# Tuning a minibinder against a ubiquitin-like domain

The target is a ubiquitin-like domain-containing protein from Strongyloidea.

Target sequence: MVHELFFEIVREKQHVFCDAKDTAPVLELKRIVEGVLKIPVTDQVLVRLLDDSTTNFQPLDDKKTLAESGFTVNNAKAQTPAMVALMLRGESTPIIDELSTPPPVPDAMRNEAHSQE

Starting binder: SRAAFLRFLRFIREFAGRRGRGDIIIINEDLAELLEEEFKEDDYDFFRKGKYVLAYNRKTGEEYRFKLQ

Computed backbone of the complex, before any changes:
Amino acid sequence: MVHELFFEIVREKQHVFCDAKDTAPVLELKRIVEGVLKIPVTDQVLVRLLDDSTTNFQPLDDKKTLAESGFTVNNAKAQTPAMVALMLRGESTPIIDELSTPPPVPDAMRNEAHSQE
Amino acid sequence: SRAAFLRFLRFIREFAGRRGRGDIIIINEDLAELLEEEFKEDDYDFFRKGKYVLAYNRKTGEEYRFKLQ
């Protein structure tokens, strides 16, 4: 059975949301990026992010399927897409800018003097 | 499945609602059409301007911005 996988492809401040079949090659993700960001496939390097850092990543091989690259329905879910970073040819590590301004709302923690300051 | 795709749309909308204007959220036309349906059900106006789509709620002032390709 073919499964639909869900991705967030990130570079700097750009976040591309897309989906692809697990039988599709990694190259399919590069084609999507080329369509939306106008970066030629030959200039792209895609890596799978293994945690929240930019130092723990796995390069992706264009000719392997997304399933062969380790993406599954359990780690590329619609409600929590798999994280992929886009690098340009010649770069050695992902560049992902800090997200703009999510408000901190830990309800359990709002009962202190923070609300008075 | 369609249910998974609707969960994806919900994630994208929630992600976009938590971002400032510095982050660029890129979706394709198919996702934008489905997001348009969802936003219009919630009383947002949905507007296209160049390569961007905007959802705006006149009562709350809430705004969502997505880049299209």

All structures and binding effects here are computed predictions that only experiments could confirm.

## The paired strand and the first helix

The first step combines I25W, I26L and Q69R. Binder Ile25 rests on target Phe17, and binder Gln69 on target Val36. Binder Ile26 pairs its backbone with target His15 and Phe17 while touching Gln14, Val16, Val36 and Leu37.

Set against the reference, meaning the best design so far, the variant's predicted affinity comes out far behind. No reliable bound structure emerges to explain why, and the starting design remains the reference.

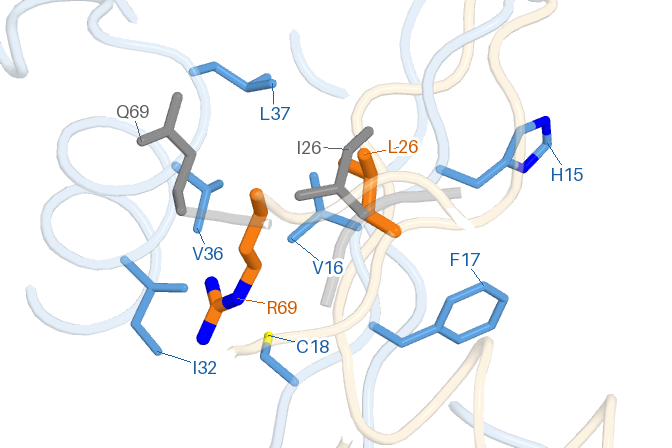
I26L and Q69R overlaid on the reference pose, with old side chains gray, new ones orange, and target residues including Val16, Val36 and Leu37 blue. Each close-up shows one of several predicted models, with close polar atoms joined by dashes; the text counts only contacts that most of the models share.

Next come I12M, F15L and Q69I. Binder Ile12 and Phe15 both meet target Phe17, with Phe15 also reaching target His15, while Gln69 hydrogen-bonds to the backbone of target Val36. Modelled binding strength shrinks sharply. The binder's placement becomes uncertain, and no single mutation can be blamed.

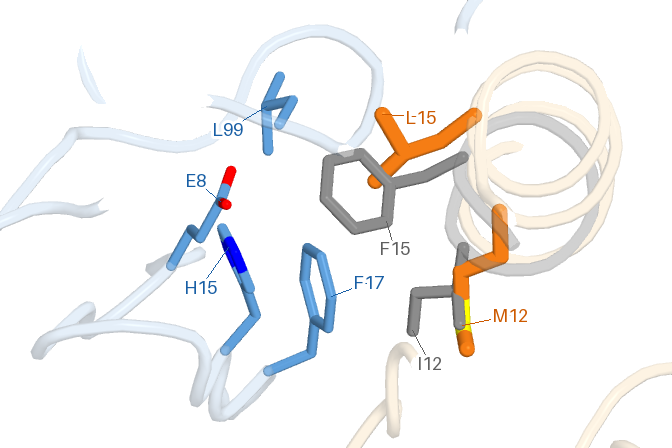
F15L and I12M overlaid on the reference pose, near target His15 and Phe17.

F5L, G22F and K67R alter binder Phe5, which lies against target Phe6; Gly22, which grazes target Lys13 and Ser100; and Lys67, which has no lasting contact. The predicted effect on affinity is strongly detrimental. Leu5 only brushes the target, and neither Phe22 nor Arg67 engages it. The binder shifts and its Asp23 loses a hydrogen bond to target Ser100, so the cost may extend beyond the mutated sites.

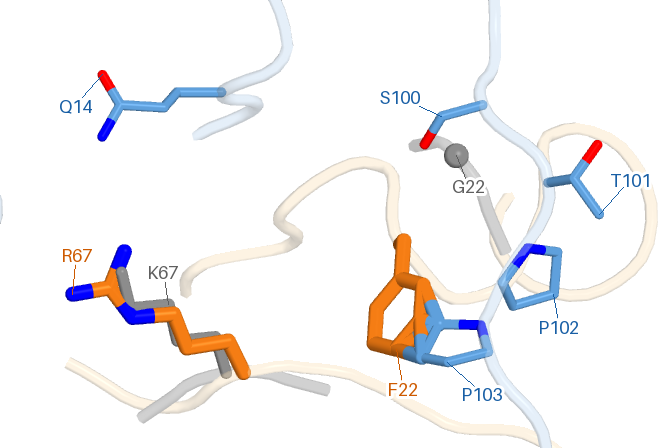
G22F and K67R near target Gln14 and Ser100, with the old binder overlaid on the new pose.

I26L now appears alone, at the strand position facing target Val16, Val36 and Leu37. Binding-wise, the variant is predicted to be badly impaired. Leu26 keeps the same partners and backbone pairing, so the contacts offer no explanation. Isoleucine branches nearer the backbone, which may suit this strand better.

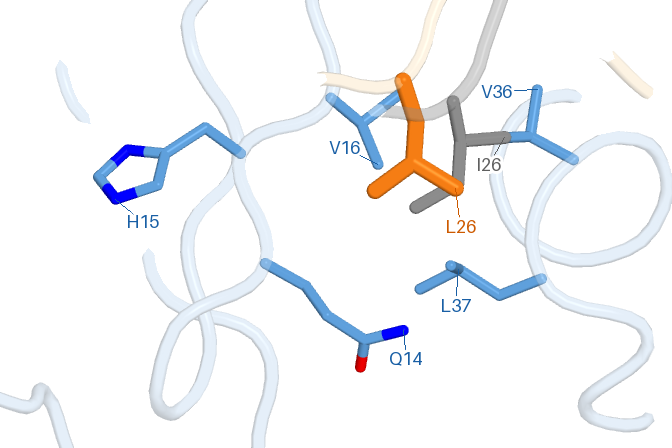
I26L beside target Val16, Val36 and Leu37.

R7K, F11W and G22S follow. Binder Arg7 hydrogen-bonds to target Gln79, Phe11 sits against target Phe17, Gln79 and Pro81, and Gly22 skims target Lys13. The mutations are expected to leave the binder much less able to bind. Lys7 loses the hydrogen bond, Trp11 keeps the old partners, and Ser22 settles against target Lys13. Lysine's shorter reach or tryptophan's bulk could be responsible.

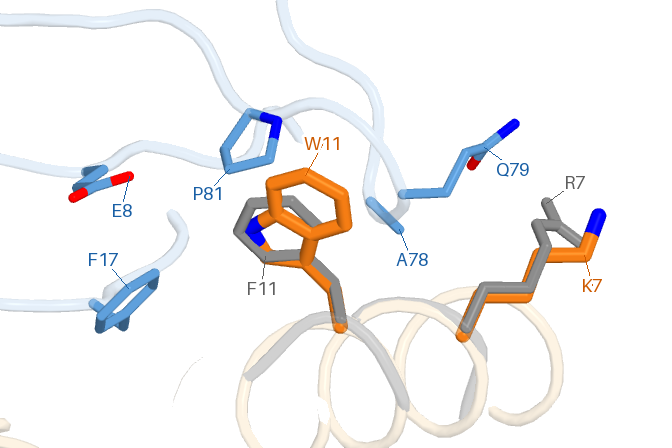
F11W and R7K near target Phe17, Gln79 and Pro81.

F8I replaces a binder ring nestled among target Phe6, Phe17, Cys18, Ala78 and Pro81. Computed affinity comes out far behind the reference. There is no dependable model of the complex, but a short, branched side chain probably cannot fill this pocket.

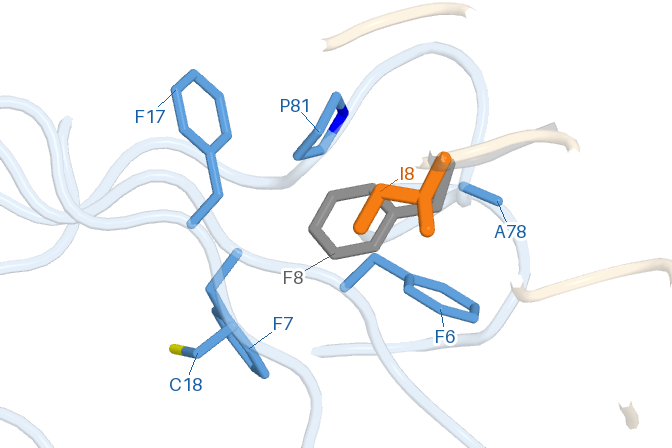
F8I overlaid on the reference pose, among target Phe6, Phe17, Ala78 and Pro81.

F15H, I25N and I26Y add polar groups where the binder meets target His15, Phe17 and the patch around Val36. Predicted binding strength drops steeply. The binder shifts, and its new histidine finds no steady partner. Asn25 still touches target Phe17, and Tyr26 adds a hydrogen bond to target Gln14. Poorer hydrophobic cover for Phe17 is one plausible cause.

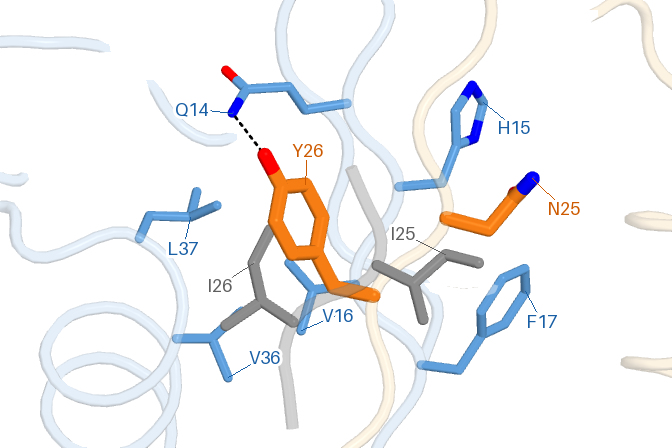
I26Y and I25N beside target Gln14, Phe17 and Val36.

## The helix end and its neighbors

R19P changes the binder arginine that leans on target Leu99 at the end of the first helix. The expected effect on affinity is severely detrimental. No clear binding mode emerges. Proline lacks a backbone amide hydrogen and may disrupt the helix's last turn.

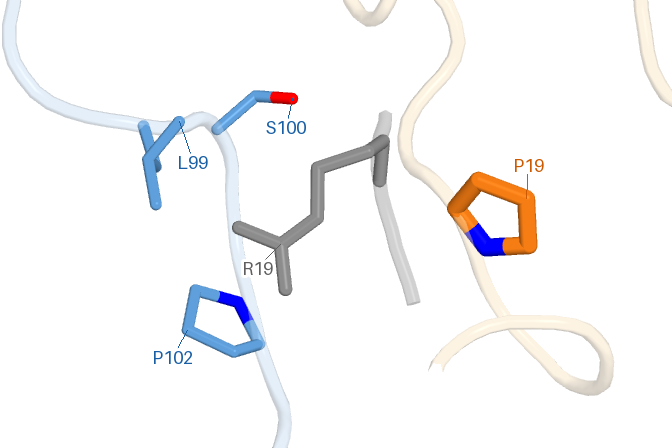
R19P overlaid on the reference pose, near target Leu99, Ser100 and Pro102.

The next step combines R18E, I26K and Q69S. Binder Arg18 lightly brushes target Ser100 through Pro102, while Ile26 and Gln69 both touch target Val36. Modelled binding is heavily impaired, and the binder cannot be placed reliably. A charged lysine on a hydrophobic patch is a reasonable suspect, though it is not tested alone.

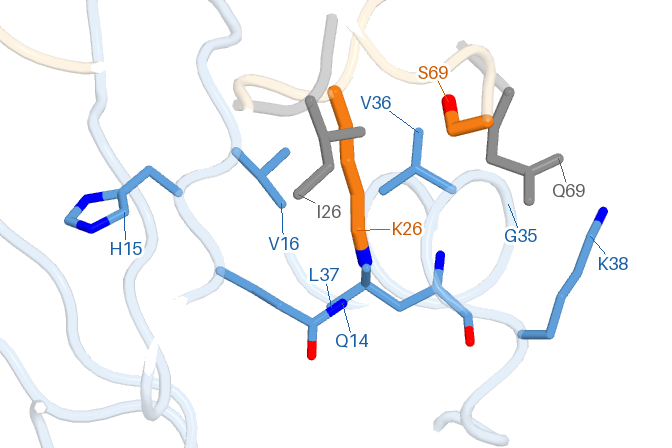
I26K and Q69S overlaid on the reference pose, near target Val16, Val36 and Leu37.

F8Y, R19W and D23Y alter the binder's pocket-filling Phe8, along with Arg19 and Asp23, which touch target Leu99. Asp23 also hydrogen-bonds to target Ser100. The variant is predicted to be far less able to bind.

Yet Tyr8 adds hydrogen bonds to the backbone of target Phe7 and Cys18, Trp19 covers target Leu99 and Ser100, and Tyr23 reaches target Lys13, His15 and Glu98. These contacts do not explain the loss, though burying a hydroxyl or crowding the loop might.

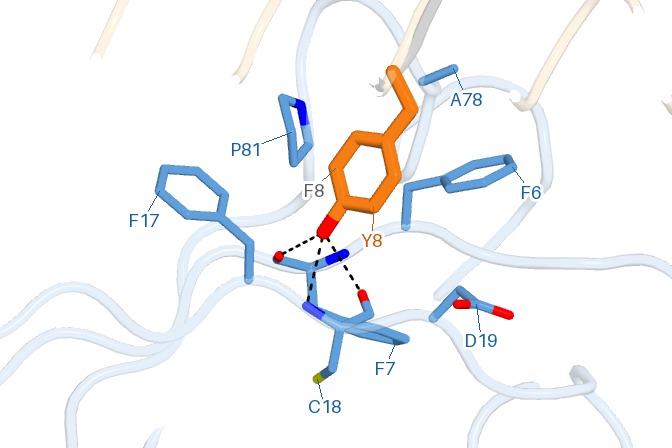
F8Y near target Phe6, Phe7 and Cys18, with the old binder overlaid on the new pose.

## Around target Phe17 and His15

F15V trims the binder ring that lies against target His15 and Phe17. Predicted affinity comes out ahead, and this variant becomes the reference.

Val15 keeps only the contact with Phe17. Binder Asp23 gives up its hydrogen bond to the backbone of target Ser100, forms one with target His15 and touches target Lys13. Binder Arg19 bonds to the backbone of target Glu98. The smaller side chain may let the loop settle around His15.

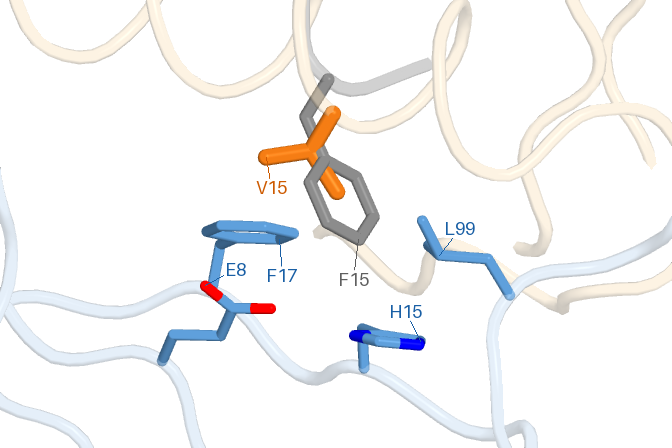
F15V beside target His15, Phe17 and Leu99.

On this background come A4E, F11Y and D23T. Binder Ala4 touches target Phe6, Phe11 touches target Phe17, Gln79 and Pro81, and Asp23 bonds to target His15. Computed binding strength shrinks.

Glu4 stays on Phe6 and Tyr11 gains a hydrogen bond to target Glu8, but Thr23 scarcely reaches the target and binder Arg19 loses its bond to Glu98. Losses around the loop may outweigh any gain.

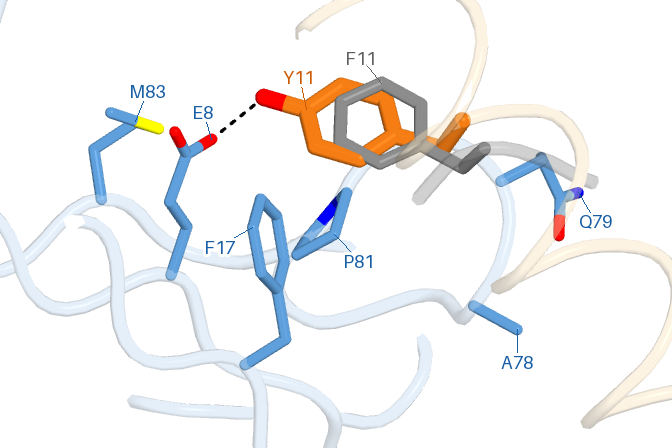
F11Y near target Glu8, Phe17 and Pro81.

F11Y returns with I24E and K67R. Binder Phe11 again starts on target Phe17, Gln79 and Pro81. Ile24 touches target Gln14 and pairs with the backbone of target Lys13 and His15, while Lys67 has no steady partner. The predicted effect on affinity is beneficial, so all three mutations join F15V in the reference.

Each new side chain makes a hydrogen bond: Tyr11 to target Glu8, Glu24 to target Gln14, and Arg67 to the backbone of target Val36. Adding these while preserving the strand pairing probably helps, although the credit cannot be divided.

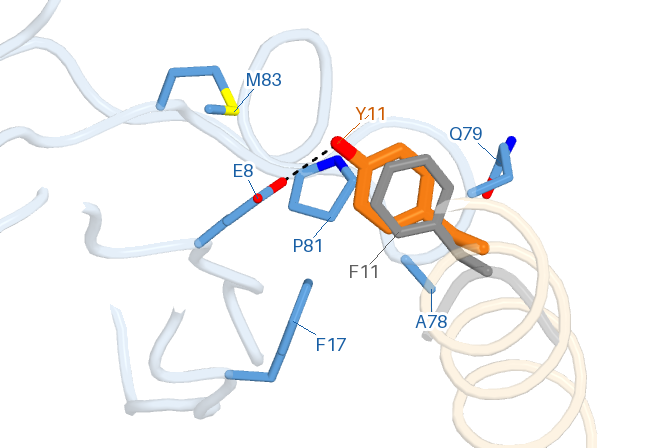
F11Y with target Glu8, Phe17, Gln79 and Pro81.

## The helix face and the binder's sheet

F8L, E24W and I26A change binder Phe8 in the pocket by target Phe6, Glu24 at target Gln14, and Ile26 on target Val16 and Val36. Binding is predicted to be greatly impaired. No trustworthy complex emerges, but shrinking both hydrophobic side chains may remove too much packing.

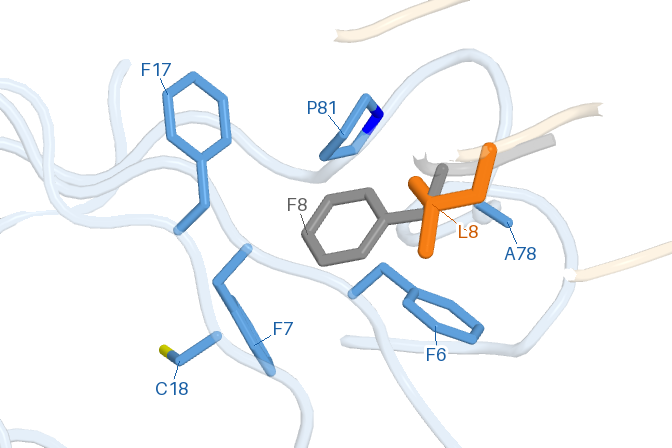
F8L overlaid on the reference pose, among target Phe6, Phe17 and Ala78.

Y56I replaces a tyrosine on the binder's third strand that has no lasting target contact. It is expected to leave the binder about as able to bind, and the reference stays. Ile56 does not engage the target either, which likely explains the tolerance.

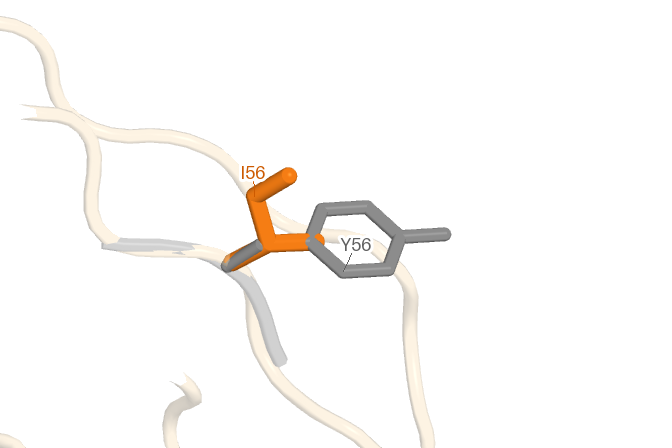
Y56I with the old binder overlaid on the new pose and no target residue close enough to draw.

F8L alone revisits the ring between target Phe6, Phe17, Cys18, Ala78 and Pro81. Modelled affinity comes out behind the reference. Leu8 retains only Phe6 and Ala78, and the binder shifts, bringing its Arg18 onto target Pro102. Leucine seems to underfill the pocket.

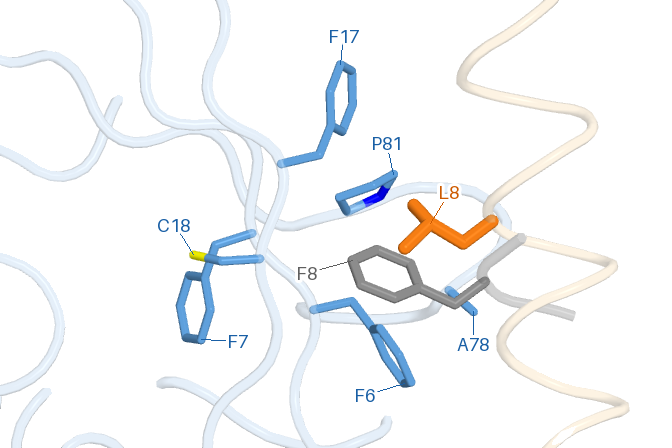
F8L among target Phe6, Phe17, Cys18, Ala78 and Pro81.

Y11W replaces the binder tyrosine that bonds to target Glu8 and rests on Phe17, Gln79 and Pro81. Predicted binding strength falls sharply. Trp11 keeps the packing but loses the hydrogen bond, and binder Asp23 lets go of target Lys13 and His15. The larger ring may disturb the fit as far away as the loop.

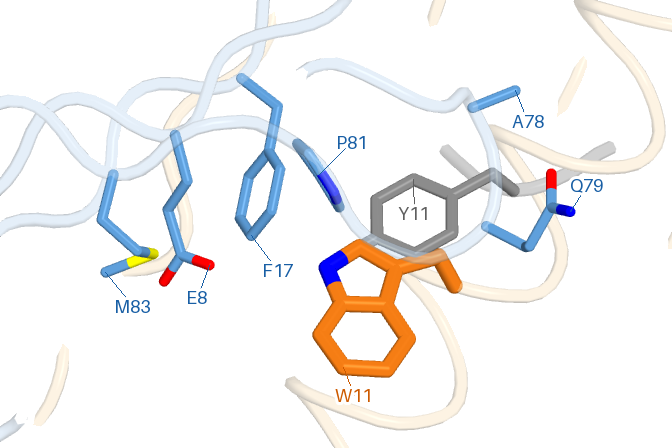
Y11W beside target Glu8, Phe17, Gln79 and Pro81.

## What this target wants

The best design overall carries F11Y, F15V, I24E and K67R, and is predicted to bind far better than the starting binder.

Final binder: SRAAFLRFLRYIREVAGRRGRGDEIIINEDLAELLEEEFKEDDYDFFRKGKYVLAYNRKTGEEYRFRLQ

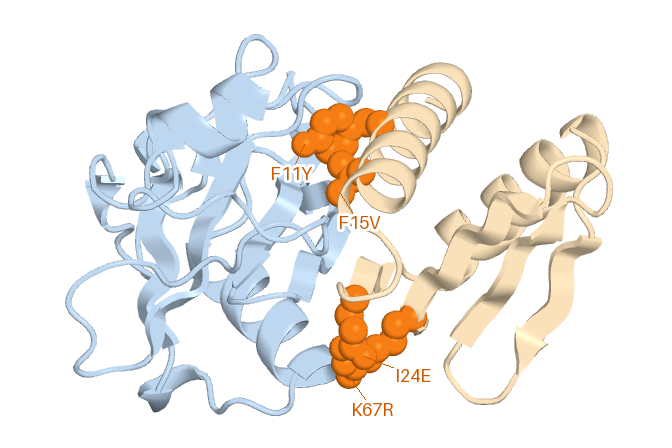
The final complex, with the target pale blue, the binder pale orange, and side chains that differ from the start as orange spheres.

The predictions favor a hydrophobic helix face over target Phe6, Phe17 and Pro81, beside a strand paired with the target's backbone from Lys13 to Phe17. Binder position 8 does best with phenylalanine and position 26 with isoleucine, and even leucine is costly at either. Position 15 prefers valine to phenylalanine. Binder Phe5, Ile12 and Ile25 complete the hydrophobic surface, though none is tested alone.

Around that core, the favored design makes hydrogen bonds from binder Arg7, Tyr11, Asp23, Glu24 and Arg67 to target Gln79, Glu8, His15, Gln14 and the Val36 backbone, respectively. The evidence for these comes mostly from combined mutations.

The predictions argue against tryptophan at binder position 11, proline at 19, and isoleucine in place of the ring at 8. They also caution against choosing a design for its extra contacts, since a variant can gain hydrogen bonds and still lose predicted affinity.